# Designing a nanobody against an ArnR1-like winged helix protein

The surface covered by the binder was a largely helical patch where tyrosines, a leucine and small polar residues lay among lysines and arginines. It belonged to the ArnR1-like winged helix-turn-helix domain-containing protein of Sulfolobus acidocaldarius, and the binder was a 118-residue nanobody (VHH).

Target sequence: MRRKKRSSIQIVISILEGCRSGVKKTKLLYVTNLSSRPFYKYMKVLEESGLIYFEPSTREYILAPKGRNVLEKSKRYLELLEQLDKIRPDITDLIDRVKEDKRKGK

Starting nanobody: QVQLQESGGGLVQPGGSLRLSCAASGSTSSIDIIGWYRQVPGKERELVATIDSDGDLLFADSARGRFTISRGNAKNTVYLQMNNLKPEDTAVYYCWSMVPDPDAPDTWGQGTQVTVSS

Here is the predicted structure of the unmutated complex.
């Protein structure tokens, strides 16, 4: 069955992580598994935003200091989202019992 | 536009070899990366190997050490040499290319079947 597509922040994290130590474009394409259009769109935006830069002498993309900061914040953001997802069922279960929406099972 | 045509697929025994060819035509000077994906029925396409305009190569982990990718002297043909083939390599193999334009879609060949049967 089809699964959920990755969120934009997950894709950004993949690219920024790949760029930590310098990385060739082909390696980024492989690790992100993106088609051409979104790949070049992400790369353009990240480069224009100052998060990564291209080093012509090595032909590698490198994580800029601003990009390192955004990477750390993005990973923290995903961690917080996961924590919220873990507690939501406890709250949902309580609310369902209060509403008497438990006609299907116990 | 770029058009891609694969050839060289077929049936081979485990441990055997095949050489896939991809002929590119049209505006081929615009190609940034060209290479091969494969797809097993019921699974997503996966990258196998690429070569870019500067000659930089990349191989998927499953291909490293067994496959090689090269360009022909005419520059519009890309080859995938597959050695020591295993049943797990059975798939439709697609030639694939991309241009460095965020508004341009990938270009795909129609695919060539590779079957490795014991």
């Amino acid at each position: 069955m089809r699964r959920k597509k990755r969120s934009s922040i997950q894709i950004v994290i993949s690219i920024l992580e790949g760029c930590r130590s310098g990385v060739k474009k082909t390696k980024l394409l492989y690790v992100t598994n993106l088609s051409s259009r979104p790949f070049y769109k992400y790369m353009k935006v990240l480069e224009e935003s100052g998060l990564i830069y291209f080093e012509p002498s090595t032909r590698e993309y490198i994580l800029a200091p601003k990009g390192r900061n955004v990477l750390e914040k993005s990973k923290r953001y995903l961690e917080l989202l996961e924590q919220l997802d873990k507690i939501r069922p406890d709250i949902t279960d309580l609310i369902d019992r209060v509403k008497e929406d438990k006609r299907k099972g116990k | 536009q770029v058009q891609l045509q694969e050839s060289g697929g077929g049936l081979v025994q485990p441990g055997g070899s095949l050489r896939l060819s991809c002929a590119a035509s049209g505006s081929t000077s615009s190609i940034d990366i060209i290479g091969w994906y494969r797809q097993v029925p019921g699974k997503e396409r996966e990258l196998v190997a690429t070569i870019d305009s500067d000659g930089d190569l990349l191989f998927a982990d499953s291909a490293r050490g067994r496959f090689t990718i090269s360009r022909g002297n005419a520059k519009n043909t890309v080859y995938l040499q597959m050695n020591n083939l295993k049943p797990e390599d059975t798939a439709v193999y697609y030639c694939w290319s991309m241009v460095p334009d965020p508004d341009a879609p990938d270009t795909w060949g129609q695919g060539t079947q590779v079957t490795v049967s014991s």

Residues are numbered sequentially along each chain, not by an antibody scheme. All three binding loops (CDR1, CDR2 and CDR3) and part of the framework met the target. However plausible, the structures and binding effects described here were computed, not measured.

## 1. I to T at position 34

The first candidate changed I to T at position 34 in CDR1, where the isoleucine had no lasting target contact. In terms of predicted binding, the mutation made the nanobody inferior to the starting design.

Threonine made no lasting contact either, although binder D106 gained a hydrogen bond to target S36. The contacts did not explain the decline.

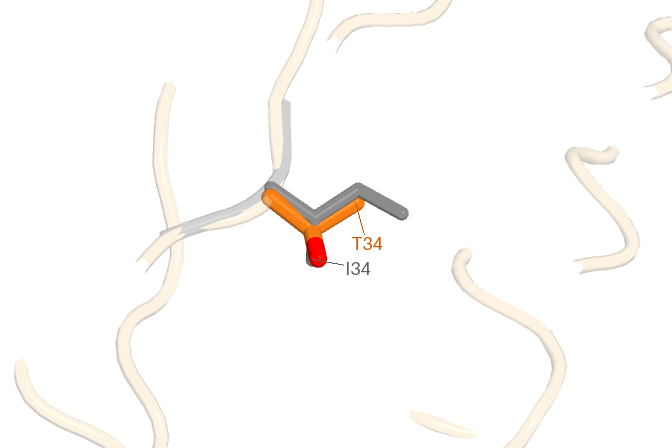
I to T at position 34, with the old side chain gray and the new one orange; target residues, blue in close-ups, are too distant to appear. Throughout, dashed lines are the polar contacts of just the one model drawn; some don't hold up in repeat predictions, and the text doesn't count them.

## 2. D to L at position 106

Before the mutation of D to L at position 106, this CDR3 aspartate rested against target S35 and S36 and hydrogen-bonded to the S36 backbone. With leucine, predicted binding was worse.

Leucine touched both serines but could not supply the hydrogen bond. That loss probably outweighed the packing gained elsewhere.

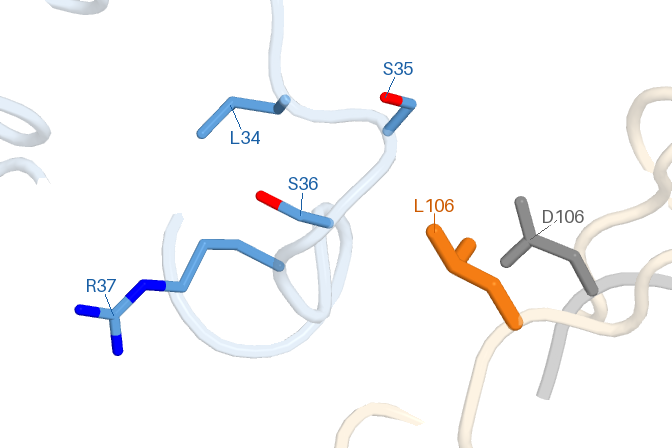
D to L at position 106, beside target L34, S35, S36 and R37.

## 3. T to Y at position 50

This candidate changed T to Y at position 50 in CDR2, where threonine only grazed target T26. The mutation likely left complex formation unaffected, and it was not kept.

Tyrosine lay against target T26, L29 and Y30, but binder I33 shifted from T26 to L29, and binder D61 lost its backbone hydrogen bond to Y30. Gains and losses may have cancelled.

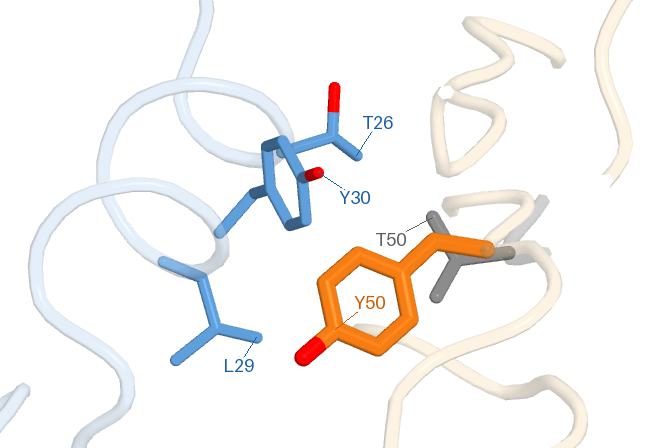
T to Y at position 50, with target T26, L29 and Y30.

## 4. D to I at position 32

Mutating D to I at position 32 replaced a CDR1 aspartate that packed against target K25, formed a salt bridge with it and hydrogen-bonded to target Y40. This binder was predicted to stick far worse than the best design so far.

No reliable bound arrangement emerged. Isoleucine can form neither polar interaction, which probably accounted for the result.

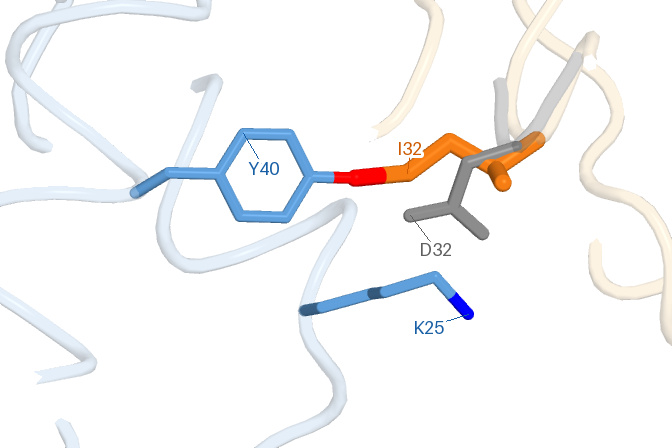
D to I at position 32, near target K25 and Y40.

## 5. I to L at position 33

Next came I to L at position 33, a CDR1 site lying against target K25 and T26. For binding the target, the mutation was expected to make the nanobody far inferior to the best design so far.

The binder could not be placed with confidence. Since the two side chains are similarly hydrophobic isomers, the site may have depended on isoleucine's branching close to the backbone.

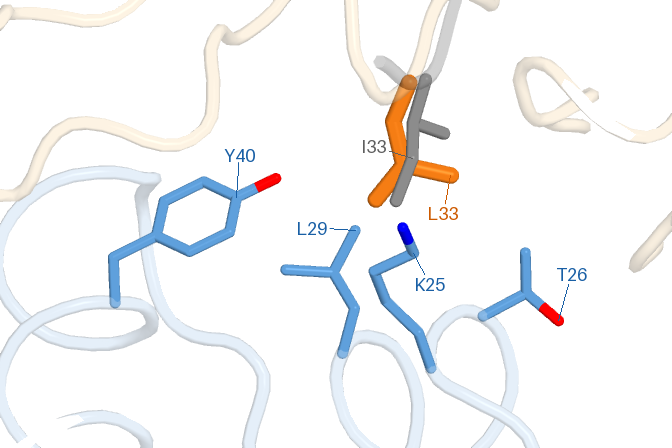
I to L at position 33, with target K25, T26, L29 and Y40.

## 6. D to V at position 32

The mutation of D to V at position 32 replaced the aspartate that bonded with target K25 and Y40. Under this change, computed binding was far worse.

The complex had no dependable geometry. Valine is smaller than isoleucine yet fared similarly, suggesting that lost polar chemistry mattered more than bulk.

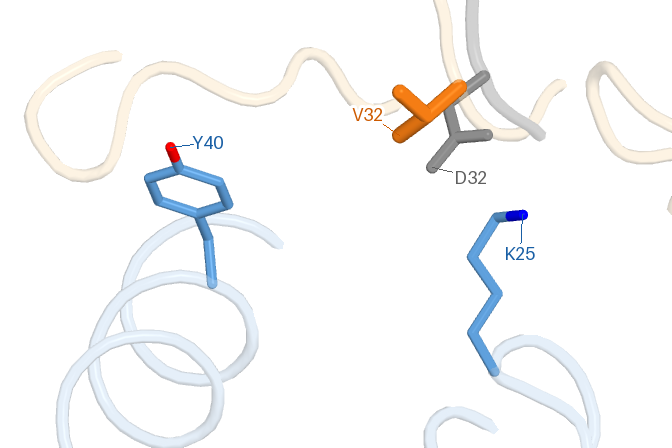
D to V at position 32, beside target K25 and Y40.

## 7. Mutations at positions 32, 56 and 106

This candidate combined D to Y at position 32, D to Y at position 56 and D to H at position 106. On the target, the first aspartate engaged K25 and Y40, the second (in CDR2) formed salt bridges with K24 and R59, and the third met S35 and S36. Together, the mutations were predicted to strongly disfavor complex formation.

No trustworthy placement was found. Removing three acidic groups opposite a basic surface was probably costly, although their separate effects could not be distinguished.

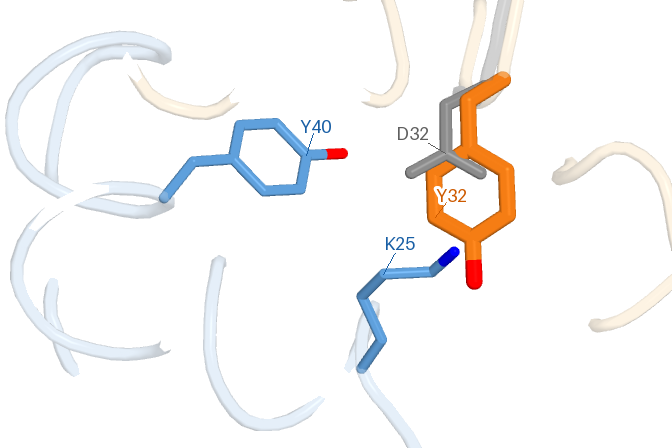
D to Y at position 32, with the variant laid onto the earlier design's pose near target K25 and Y40.

## 8. D to N at position 32

Changing D to N at position 32 gave the partner of target K25 and Y40 a neutral side chain of similar shape. The resulting binder was expected to stick less well than the best design so far.

Asparagine kept the hydrogen bond to Y40 but lost both the salt bridge and the packing with K25. Its milder penalty, compared with isoleucine or valine, suggested that hydrogen bonding and negative charge each contributed.

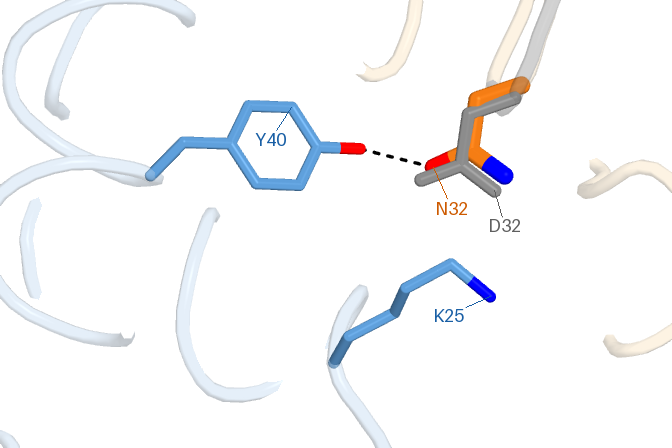
D to N at position 32, with target K25 and Y40.

## 9. D to P at position 103

In CDR3, D to P at position 103 replaced a residue that merely brushed target R37. In modelled binding, the mutation made the nanobody superior to the best design so far, and it was carried forward.

Proline also only brushed R37, and binder P102 lost contact with target Y40, so the contacts offered no explanation. Proline may have stiffened the loop in a useful shape.

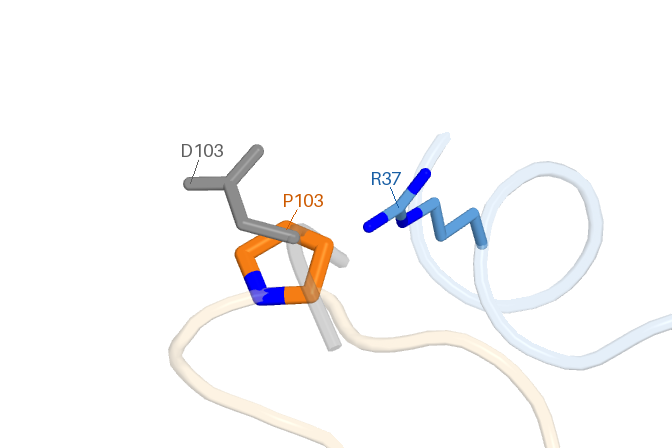
D to P at position 103, near target R37.

## 10. P to R at position 100

The mutation of P to R at position 100 replaced a CDR3 proline resting on target Y40. With this change, predicted binding was better, and the candidate became the best design so far.

Arginine kept the Y40 contact, despite lying near the like charge of target K25. Binder P103 now reached Y40, and binder D52 reached K25. A longer side chain or a freer backbone may have let the interface settle.

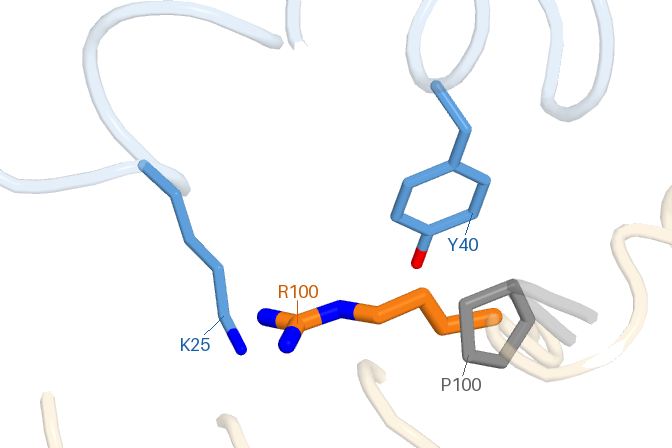
P to R at position 100, beside target K25 and Y40.

## 11. R to E at position 100

Changing R to E at position 100 reversed the charge of the residue lying on target Y40 near target K25. The mutation likely made little difference to complex formation, so arginine stayed.

Glutamate also packed against Y40, while the contacts just gained by binder D52 and P103 disappeared. Relief of repulsion may have offset those losses, or charge may have mattered little here.

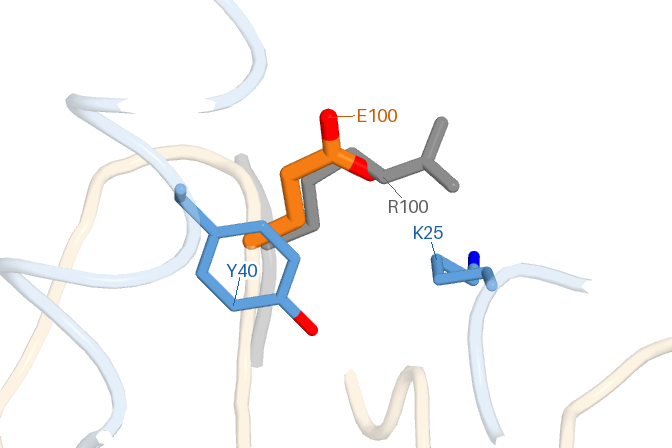
R to E at position 100, with target K25 and Y40.

## 12. P to A at position 105

This candidate changed P to A at position 105 in CDR3, where proline leaned on target R37. The alanine-bearing binder was predicted to stick worse than the best design so far.

Alanine made a backbone hydrogen bond to target S36 but lost R37, and its neighbors rearranged their contacts. The proline ring probably provided both packing and loop shape.

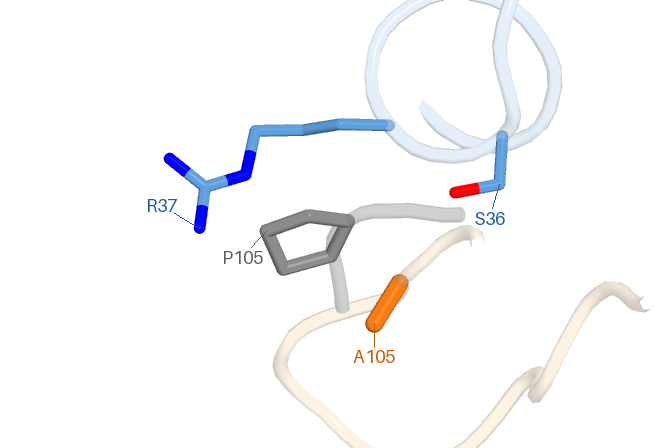
P to A at position 105, near target S36 and R37.

## 13. Mutations at positions 54, 57 and 58

Three CDR2 mutations came together: D to L at position 54, L to I at position 57 and L to Y at position 58. Binder D54 had touched target R59, L57 had grazed target T26, and L58 had covered target T26, K27 and Y30. In predicted binding, the combination was superior to the best design so far, and all three were kept.

Each new residue retained its predecessor's partners. Elsewhere, binder D32 gained packing on target Y40, and binder I33 moved from target T26 to L29. Tyrosine may have covered its patch more fully, but no single mutation could be credited.

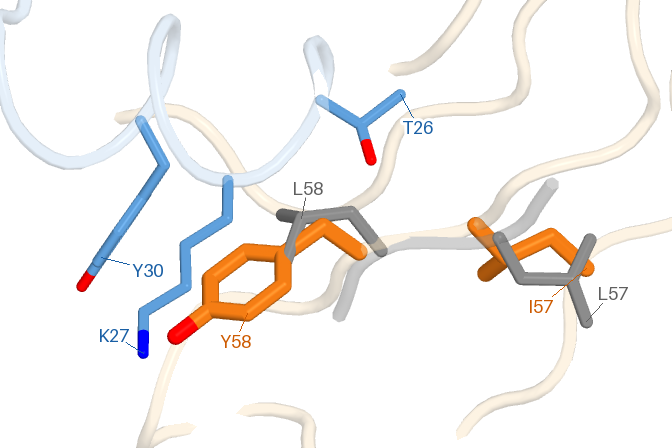
L to Y at position 58 and L to I at position 57, with target T26, K27 and Y30.

## 14. L to F at position 54

The mutation of L to F at position 54 replaced the leucine lying against target R59. Computed binding was essentially unaffected, and leucine was retained.

Phenylalanine met the same arginine, so its larger ring apparently added nothing.

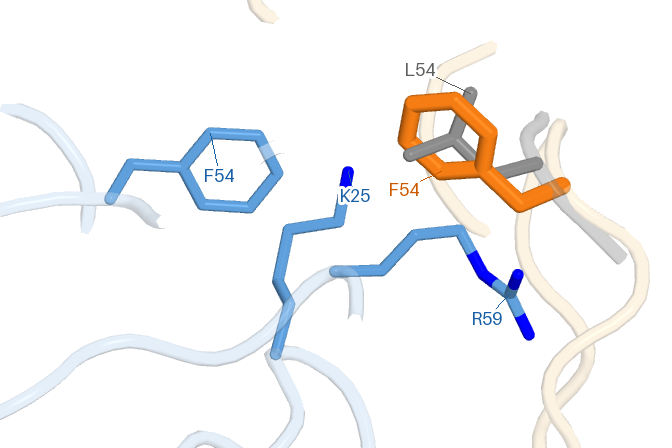
L to F at binder position 54, with the target's K25, F54 and R59.

## 15. M to V at position 98

Changing M to V at position 98 shortened a CDR3 side chain that touched target L29, S36, F39 and Y40. The mutation was expected to disfavor complex formation greatly.

Valine kept S36 and Y40 but lost L29 and F39. Methionine's long, flexible chain was probably needed to reach these hydrophobic residues.

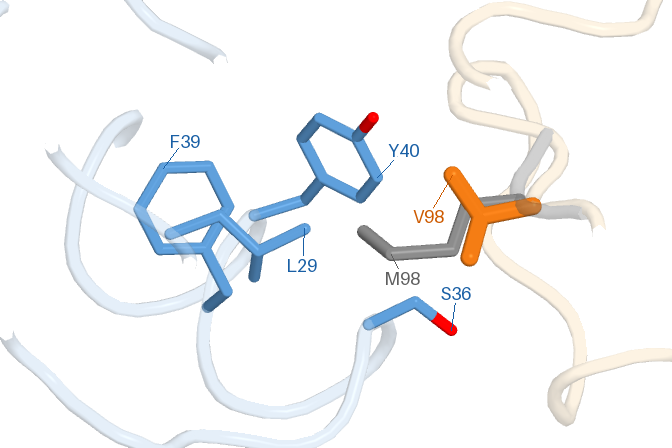
M to V at position 98, among target L29, S36, F39 and Y40.

## 16. Mutations at positions 33, 103 and 106

This candidate combined I to S at position 33, P to R at position 103 and D to E at position 106. On the target, the isoleucine had touched K25 and L29, the proline R37 and Y40, and the aspartate S35 and S36. The binder bearing all three was predicted to stick far worse than the best design so far.

Its position on the target was uncertain. Lost hydrophobic packing, repulsion from target R37 or a displaced hydrogen bond could each have contributed.

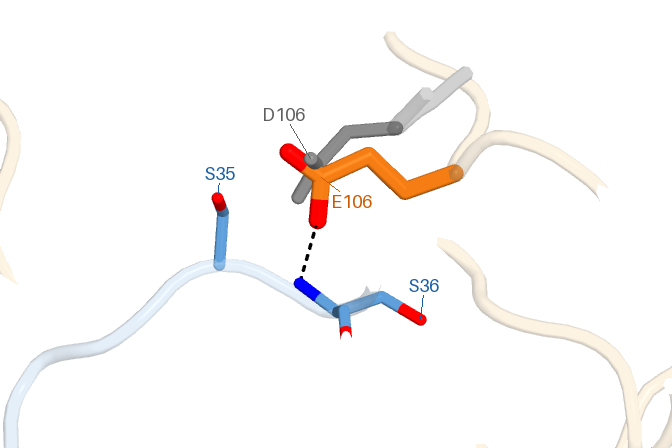
D to E at position 106, beside target S35 and S36.

## The final design and what the target wants

Candidate 13 was the overall best, with a confidently modelled interface and far better predicted binding than the start. Its new residues were L54, I57, Y58, R100 and P103.

Final nanobody: QVQLQESGGGLVQPGGSLRLSCAASGSTSSIDIIGWYRQVPGKERELVATIDSLGDIYFADSARGRFTISRGNAKNTVYLQMNNLKPEDTAVYYCWSMVRDPPAPDTWGQGTQVTVSS

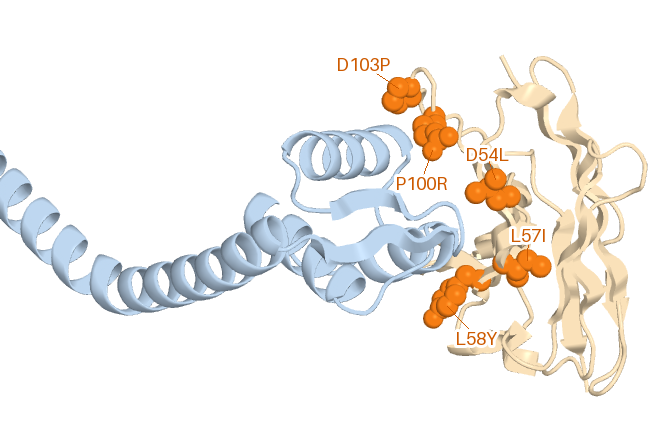
The whole final complex, with the target pale blue, the binder pale orange and side chains that differ from the start as orange spheres.

The predictions favored aspartate at binder position 32, pairing with target K25 and Y40, and at 106, hydrogen-bonding to the backbone of target S36. They also favored particular hydrophobic shapes: isoleucine at 33, and methionine at 98 reaching target L29 and F39. Binder D56 kept its salt bridges to target K24 and R59 but was never tested alone.

Around these anchors, the predictions preferred prolines at binder positions 103 and 105, a long side chain of either charge at 100, and L54, I57 and Y58 as a set. Aromatic rings at 50 or 54 brought no predicted gain. The changes to avoid were removing the charge at 32 or the hydrogen bond at 106, shortening 98, swapping the proline at 105 for alanine, and disturbing the isoleucines at 33 and 34.